The target is the putative catalytic core domain-containing protein of the NTP pyrophosphohydrolase MazG, from Lactobacillales.

Target sequence: MQTMKRLVEEVEYYIDKTNQLTLIDNYEIMYHLLDNLGDLSRAIRSLTFSKDQQHTQSINVYIMNNAIGDMLYLLILLSRKKGCSFMFDTEIKDATDPLYHLVVLLEKIYANLDKDGWKEEQRWIAEIVGTLRQIATKYDFALEECLSNRIDKF

Starting minibinder: GKKKALKKIQKILDEDDPSGSDSEELFRIASALFSFVFDNFDDLDDDDLEKDVIRLYDVADEAFNFRVKGPKEEEAKKLLKKIRKKVKKLL

Here is the predicted structure of the unmutated complex.
Amino acid sequence: MQTMKRLVEEVEYYIDKTNQLTLIDNYEIMYHLLDNLGDLSRAIRSLTFSKDQQHTQSINVYIMNNAIGDMLYLLILLSRKKGCSFMFDTEIKDATDPLYHLVVLLEKIYANLDKDGWKEEQRWIAEIVGTLRQIATKYDFALEECLSNRIDKF
Amino acid sequence: GKKKALKKIQKILDEDDPSGSDSEELFRIASALFSFVFDNFDDLDDDDLEKDVIRLYDVADEAFNFRVKGPKEEEAKKLLKKIRKKVKKLL
Repeated sequence: MQTMKRLVEEVEYYIDKTNQLTLIDNYEIMYHLLDNLGDLSRAIRSLTFSKDQQHTQSINVYIMNNAIGDMLYLLILLSRKKGCSFMFDTEIKDATDPLYHLVVLLEKIYANLDKDGWKEEQRWIAEIVGTLRQIATKYDFALEECLSNRIDKF
Repeated sequence: GKKKALKKIQKILDEDDPSGSDSEELFRIASALFSFVFDNFDDLDDDDLEKDVIRLYDVADEAFNFRVKGPKEEEAKKLLKKIRKKVKKLL
């Protein structure tokens, strides 16, 4: 499994090669993040209430992996558009309600999409990444796996 | 059950026809299939079909919403044909 640093570098190369910085605006990125949060939320709900169905558990973990991978890609893209570093090793506390925490963080980012000089926003992205790691860890997979699978779609 | 779910998937596949934008139509079909499969996992209980529908959604999303044309549109068309054939065979 490649390191997160190398995976992020590969994503950044793809973004530049395919001109994503000029083709997709910030509001489109936010709509895609919300769409993937919805998929993630729905998969978590299904896993919570489908205890005895191994088939249902397997496919919902697959959907979660996809949603997290897409969200990581989109956050890297947004960080690059804003000229701030994508921070993936920031230590954060586990949230009591990680899905609600993601909603709160995405709202804060959305409210600041037109601002220059992202500092707090960079930290909020790092907090989203940490909360996604919390979710992935709960279901026995790594963020590196999610991003690697997303890169395979290039 | 499974047969009823497959007939509904077949209906989704049969009602749509490409119009002005191949990638937009492909994404509409993919979204409808994805939503239906997501709601009906237990009735379908067919990993290969479900993964094909998920892959179709991912590819169509890339083509239309991320504007990665050509190869992704062709892959989506191939997946749609594969899904249509598989559903017909299972019915």

All structures here are computer models, and the effects on binding are predicted from them, not measured.

The first mutant makes the swap F41→S in the binder's second helix, where phenylalanine rests against the target's I59 and I63. It is predicted to be tolerated, and the starting design remains the running best. Serine hydrogen-bonds to target H55, which may offset the lost hydrophobic packing.

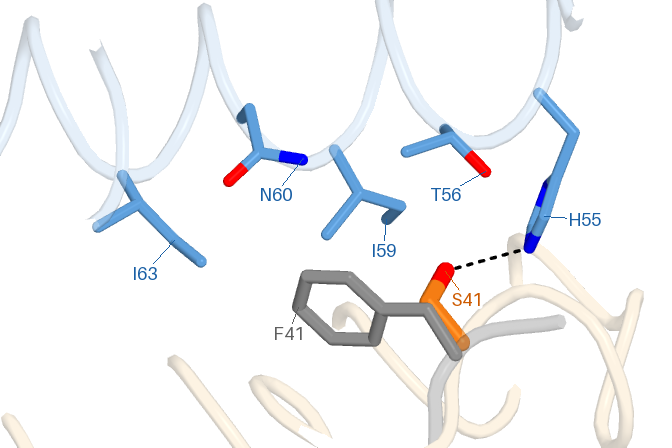
F41→S, with the old side chain in gray, the new one in orange, and target residues including H55, I59 and I63 in blue. These views use one predicted model apiece and draw its polar contacts as dashes; the discussion ignores those that don't recur across predictions.

In the third helix, I54→K replaces an isoleucine that touches target I59 and Y62. Predicted binding hardly changes, so the swap is not kept. Lysine still meets Y62, probably through its hydrocarbon stem, although binder D39 loses its salt bridge to target R42.

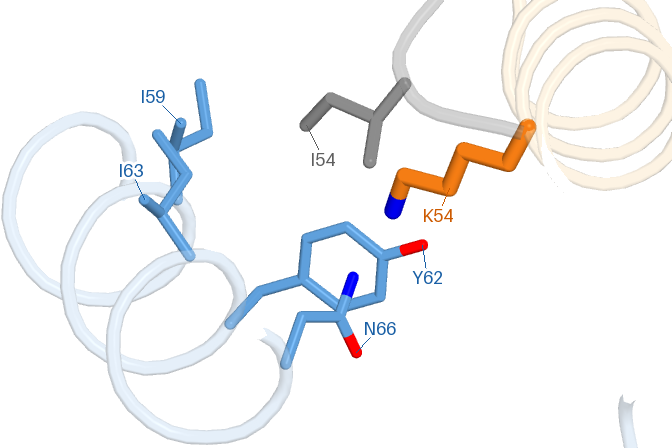
I54→K beside target I59, Y62, I63 and N66.

Next, E50→Q, I54→E and R67→A come together. Besides I54's packing, these affect E50's hydrogen bond to target H55 and the loop residue R67, which bonds to the backbone of target L23 and pairs with E28. The mutant underperforms badly in silico, and the model cannot place it reliably. Losing the arginine's links or putting an acid against a hydrophobic patch could each be responsible.

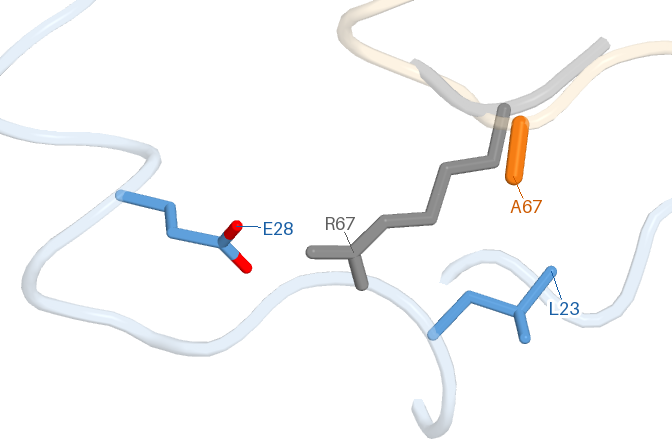
R67→A, overlaid on the earlier pose, near target L23 and E28.

D45→Y and Y57→H change a loop aspartate that grazes target H55 and a tyrosine that hydrogen-bonds to target D35. The pair comes out about level in silico and is set aside. The new tyrosine leans on H55, while the new histidine finds no stable partner, so a gain and a loss may cancel.

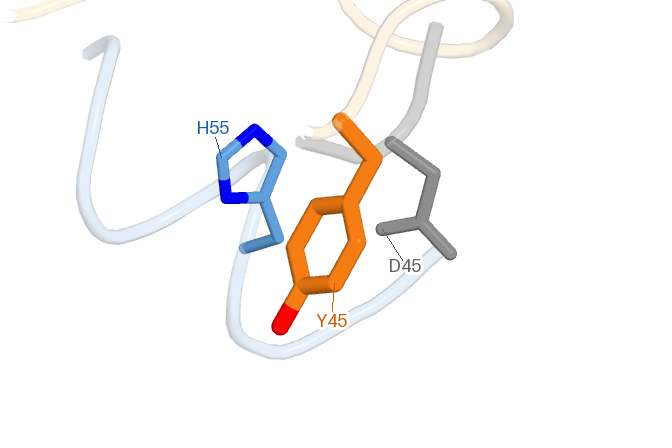
D45→Y next to target H55.

Another mutant combines F38→R, K51→Y and F66→Y. F38 lies against target R42, A43 and I63, while K51 has no consistent contact. F66 nestles among target I24, H32, Y73 and L74, its backbone bonded to Q20. This design is predicted to bind more tightly and becomes the running best. R38 forms a salt bridge with target D39, despite the positive R42 nearby. Y51 covers target I59 and Y62, and Y66 keeps the old ring's contacts except I24. The charge pair and added packing are both plausible sources of the gain.

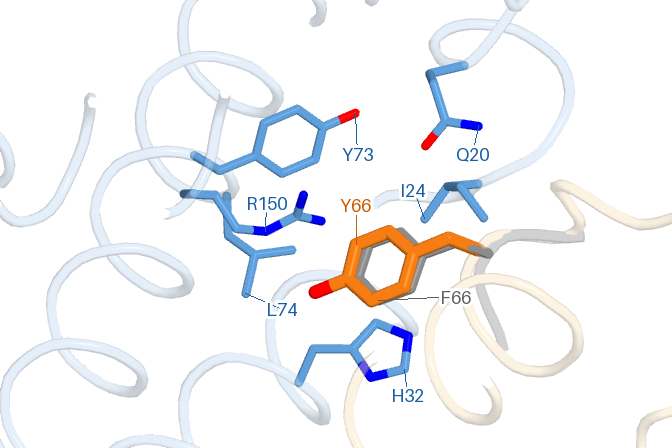
F66→Y among target Q20, I24, H32, Y73 and L74.

From there, R38→D and Y66→S replace the arginine paired with target D39 and the ring against H32, Y73 and L74. The combination is predicted to be severely damaging. No dependable binding arrangement emerges, perhaps because acid would now face acid and serine cannot fill a ring's space.

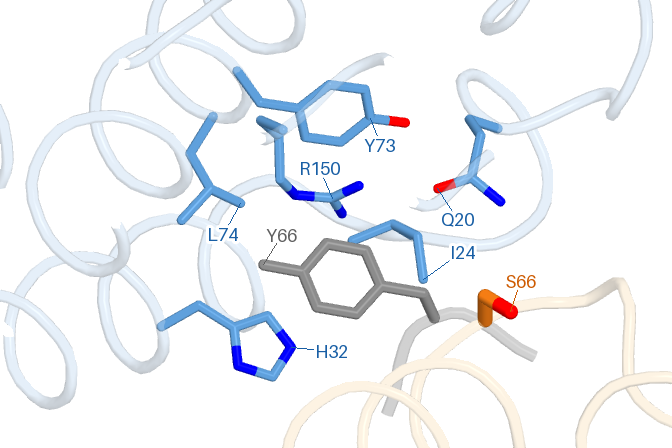
Y66→S, overlaid on the earlier pose, with target H32, Y73 and L74.

I54→R alters a side chain that now touches target I59, Y62 and I63. The mutant is predicted to bind more weakly. Arginine retains only Y62, and the salt bridges made by binder R38 and D39 disappear. Lysine was tolerated here in the starting design, so the cost may reflect arginine's bulkier tip or the changed surroundings, which now include R38 and Y51.

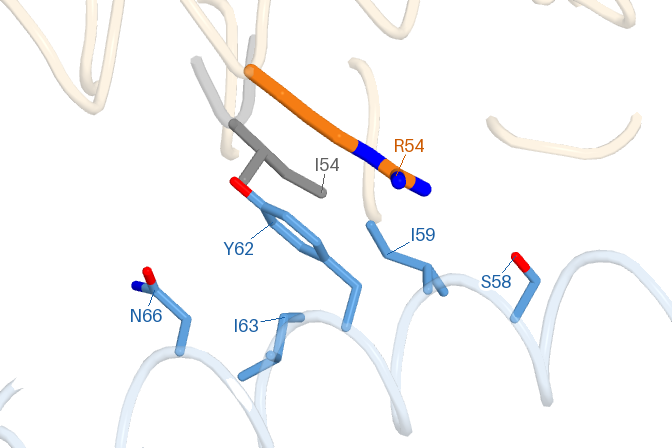
I54→R facing target I59, Y62 and I63.

D45→S revisits the loop position at the edge of target H55. The swap is predicted to be tolerated, leaving the running best unchanged. Serine makes equally little contact, suggesting that this position contributes little.

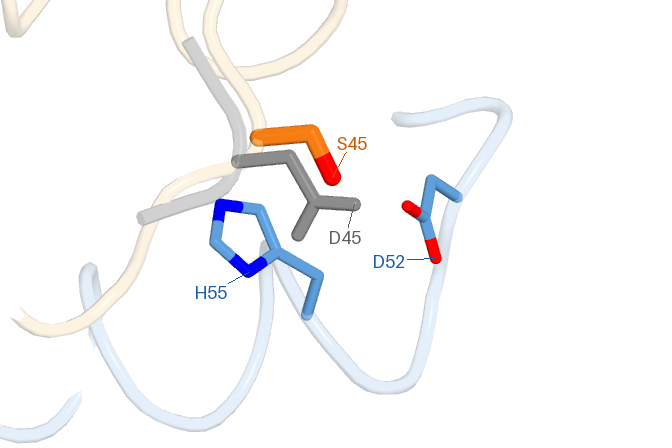
D45→S near target D52 and H55.

In the mutant with D46→P and N65→D, the old aspartate only brushes target H55, and the asparagine sits against H32. Predicted binding is much weaker, with no trustworthy pose to inspect. Proline might distort the loop, or the new acid might be repelled by target E28.

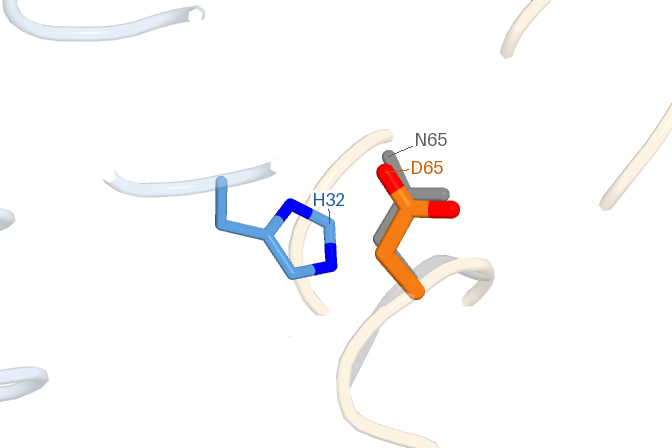
N65→D beside target H32.

D47→P, D58→H and R67→N all replace charged residues. D47 hydrogen-bonds to target H55, D58 bonds to target N66 and pairs with K153, and R67 engages target L23, I24 and E28. Together the swaps are predicted to be highly damaging, and the binder's placement becomes uncertain. Lost salt bridges and a proline in the third helix are possible causes that this mutant cannot separate.

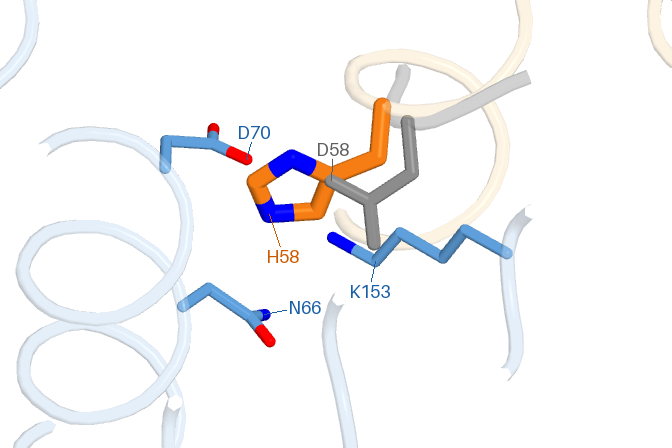
D58→H with target N66, D70 and K153.

F41→L returns to the phenylalanine on target I59 and I63. It outperforms the running best in silico and is carried forward. Leucine fits against target T56 and I59, its backbone bonds to H55, and binder Y66 gains contact with target I24. Serine made that backbone bond too without a benefit, so leucine may help by allowing it while preserving hydrophobic packing.

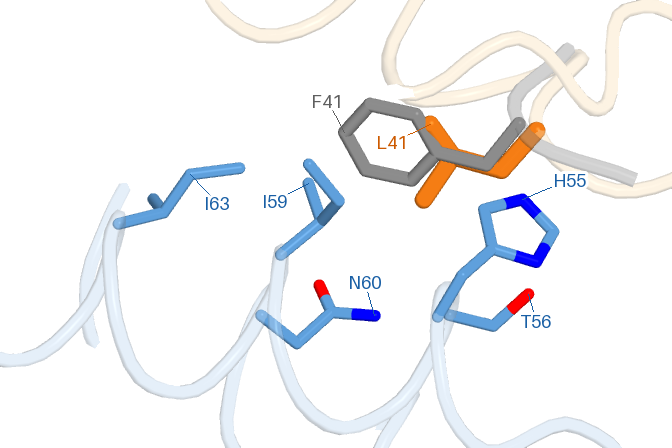
F41→L among target H55, T56, I59 and I63.

Now come F34→W and N65→L. F34 touches target I63, and N65 both contacts H32 and makes a backbone hydrogen bond to it. This pair underperforms in silico. The new residues keep the same neighbors, but that bond is lost and binder I54 leaves target I63, while binder Y57 gains a bond to D35. The losses may outweigh the gain, though neither swap can be singled out.

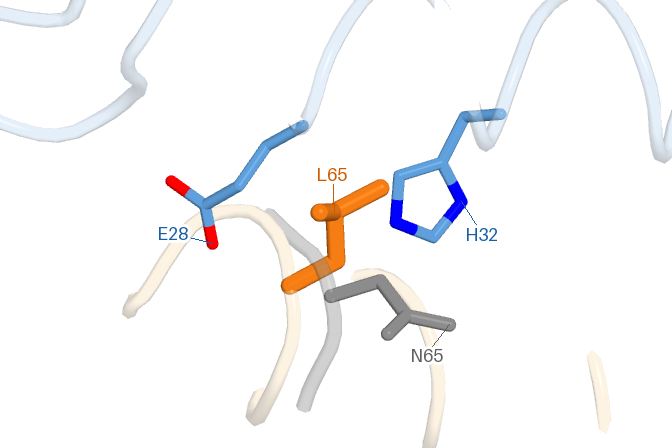
N65→L near target E28 and H32.

L56→F changes a residue with no lasting target contact, while Y66→F removes the hydroxyl from the ring against target I24, Y73 and L74. The pair is predicted to be tolerated but is not adopted. F56 remains unengaged and F66 preserves the tyrosine's contacts, suggesting that the ring matters more than its hydroxyl.

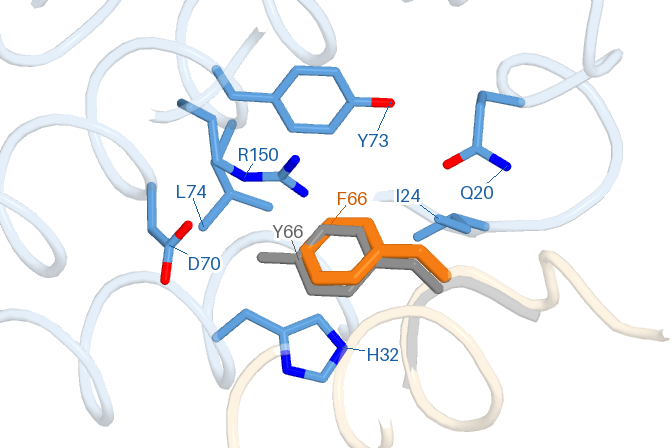
Y66→F with target Q20, I24, Y73 and L74.

F34→M, D47→S and I54→R act on neighboring parts of the target: F34 meets I63, D47 skims H55, and I54 touches I59, Y62 and I63. The mutant is predicted to bind far more weakly. The binder shifts, M34 and S47 have no steady partners, and R54 holds only Y62. Despite new contacts elsewhere, R38 loses its bridge to target D39. That echoes I54→R alone, making the arginine a likely contributor.

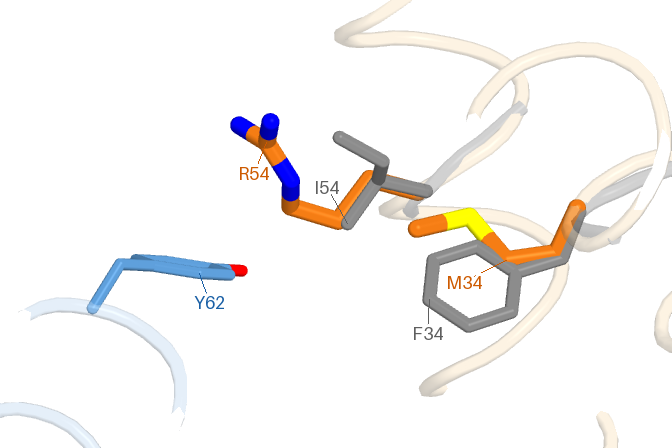
I54→R and F34→M with target Y62, the old binder overlaid on the new pose.

R38→F, Y51→E and Y66→F replace, respectively, the partner of target D39, the ring over I59 and Y62, and the ring by Y73 and L74. In silico, this mutant underperforms by a wide margin and yields no convincing complex. Both phenylalanines were present in the starting design, so suspicion falls on E51, which would put a charge on a hydrophobic surface.

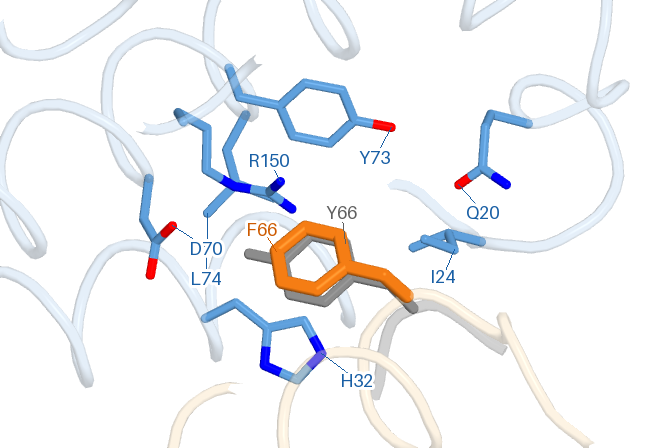
Y66→F beside target I24, H32, Y73 and L74.

F34→Y and E50→A modify the ring on target I63 and a glutamate that only just reaches H55 and I59. The pair is predicted to be advantageous, and both swaps are kept. Y34 lies against target D39 and hydrogen-bonds to it, while A50 stays peripheral. Elsewhere, binder D47, Y57 and R67 pick up target I59, D35 and I24, respectively, as Y66 lets go of I24. The new hydroxyl is an appealing explanation, but removing the glutamate may also help.

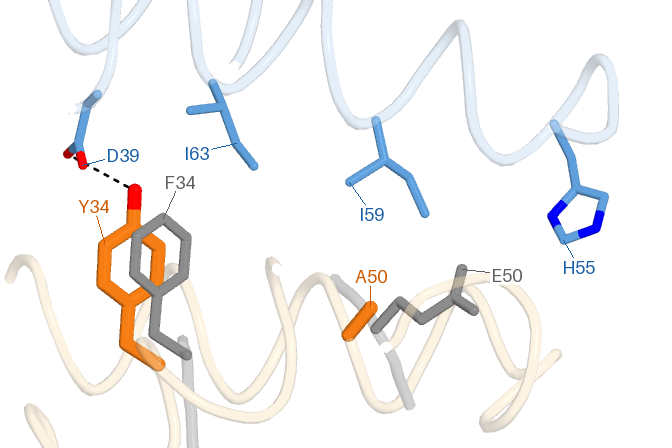
F34→Y and E50→A with target D39, H55, I59 and I63.

The overall best carries F34→Y, F38→R, F41→L, E50→A, K51→Y and F66→Y, and is predicted to bind far more tightly than the starting design.

Final sequence: GKKKALKKIQKILDEDDPSGSDSEELFRIASALYSFVRDNLDDLDDDDLAYDVIRLYDVADEAFNYRVKGPKEEEAKKLLKKIRKKVKKLL

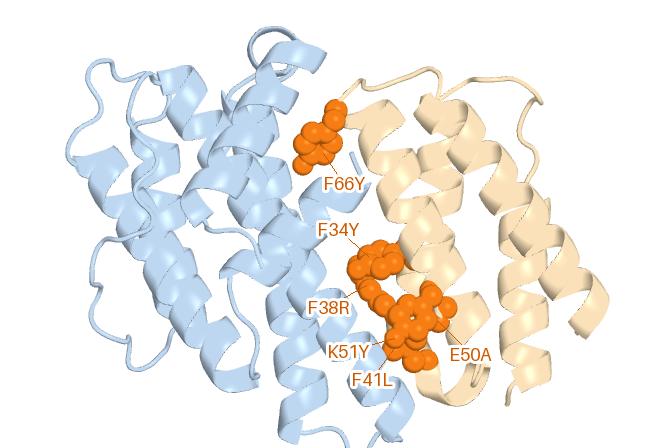
The final complex, with the target in pale blue, the binder in pale orange and the changed side chains as orange spheres.

For this target, the predictions favor hydrophobic cover over I59, Y62 and I63, supplied by binder L41, Y51 and I54. They also favor an aromatic ring at binder position 66, either tyrosine or phenylalanine, against target Y73 and L74. Around these patches, the preferred design offers target D39 a hydrogen-bond donor at position 34 and a positive charge at 38. It keeps binder D39, D58 and E62 opposite target R42, K153 and R150, and binder R67 opposite E28.

Once binder R38 and Y51 are in place, the predictions argue against arginine at 54. They also caution against acids at 38, 51, 54 or 65, prolines at 46 or 47, serine at 66, and removing D58 or R67, although those swaps were seen only in combinations.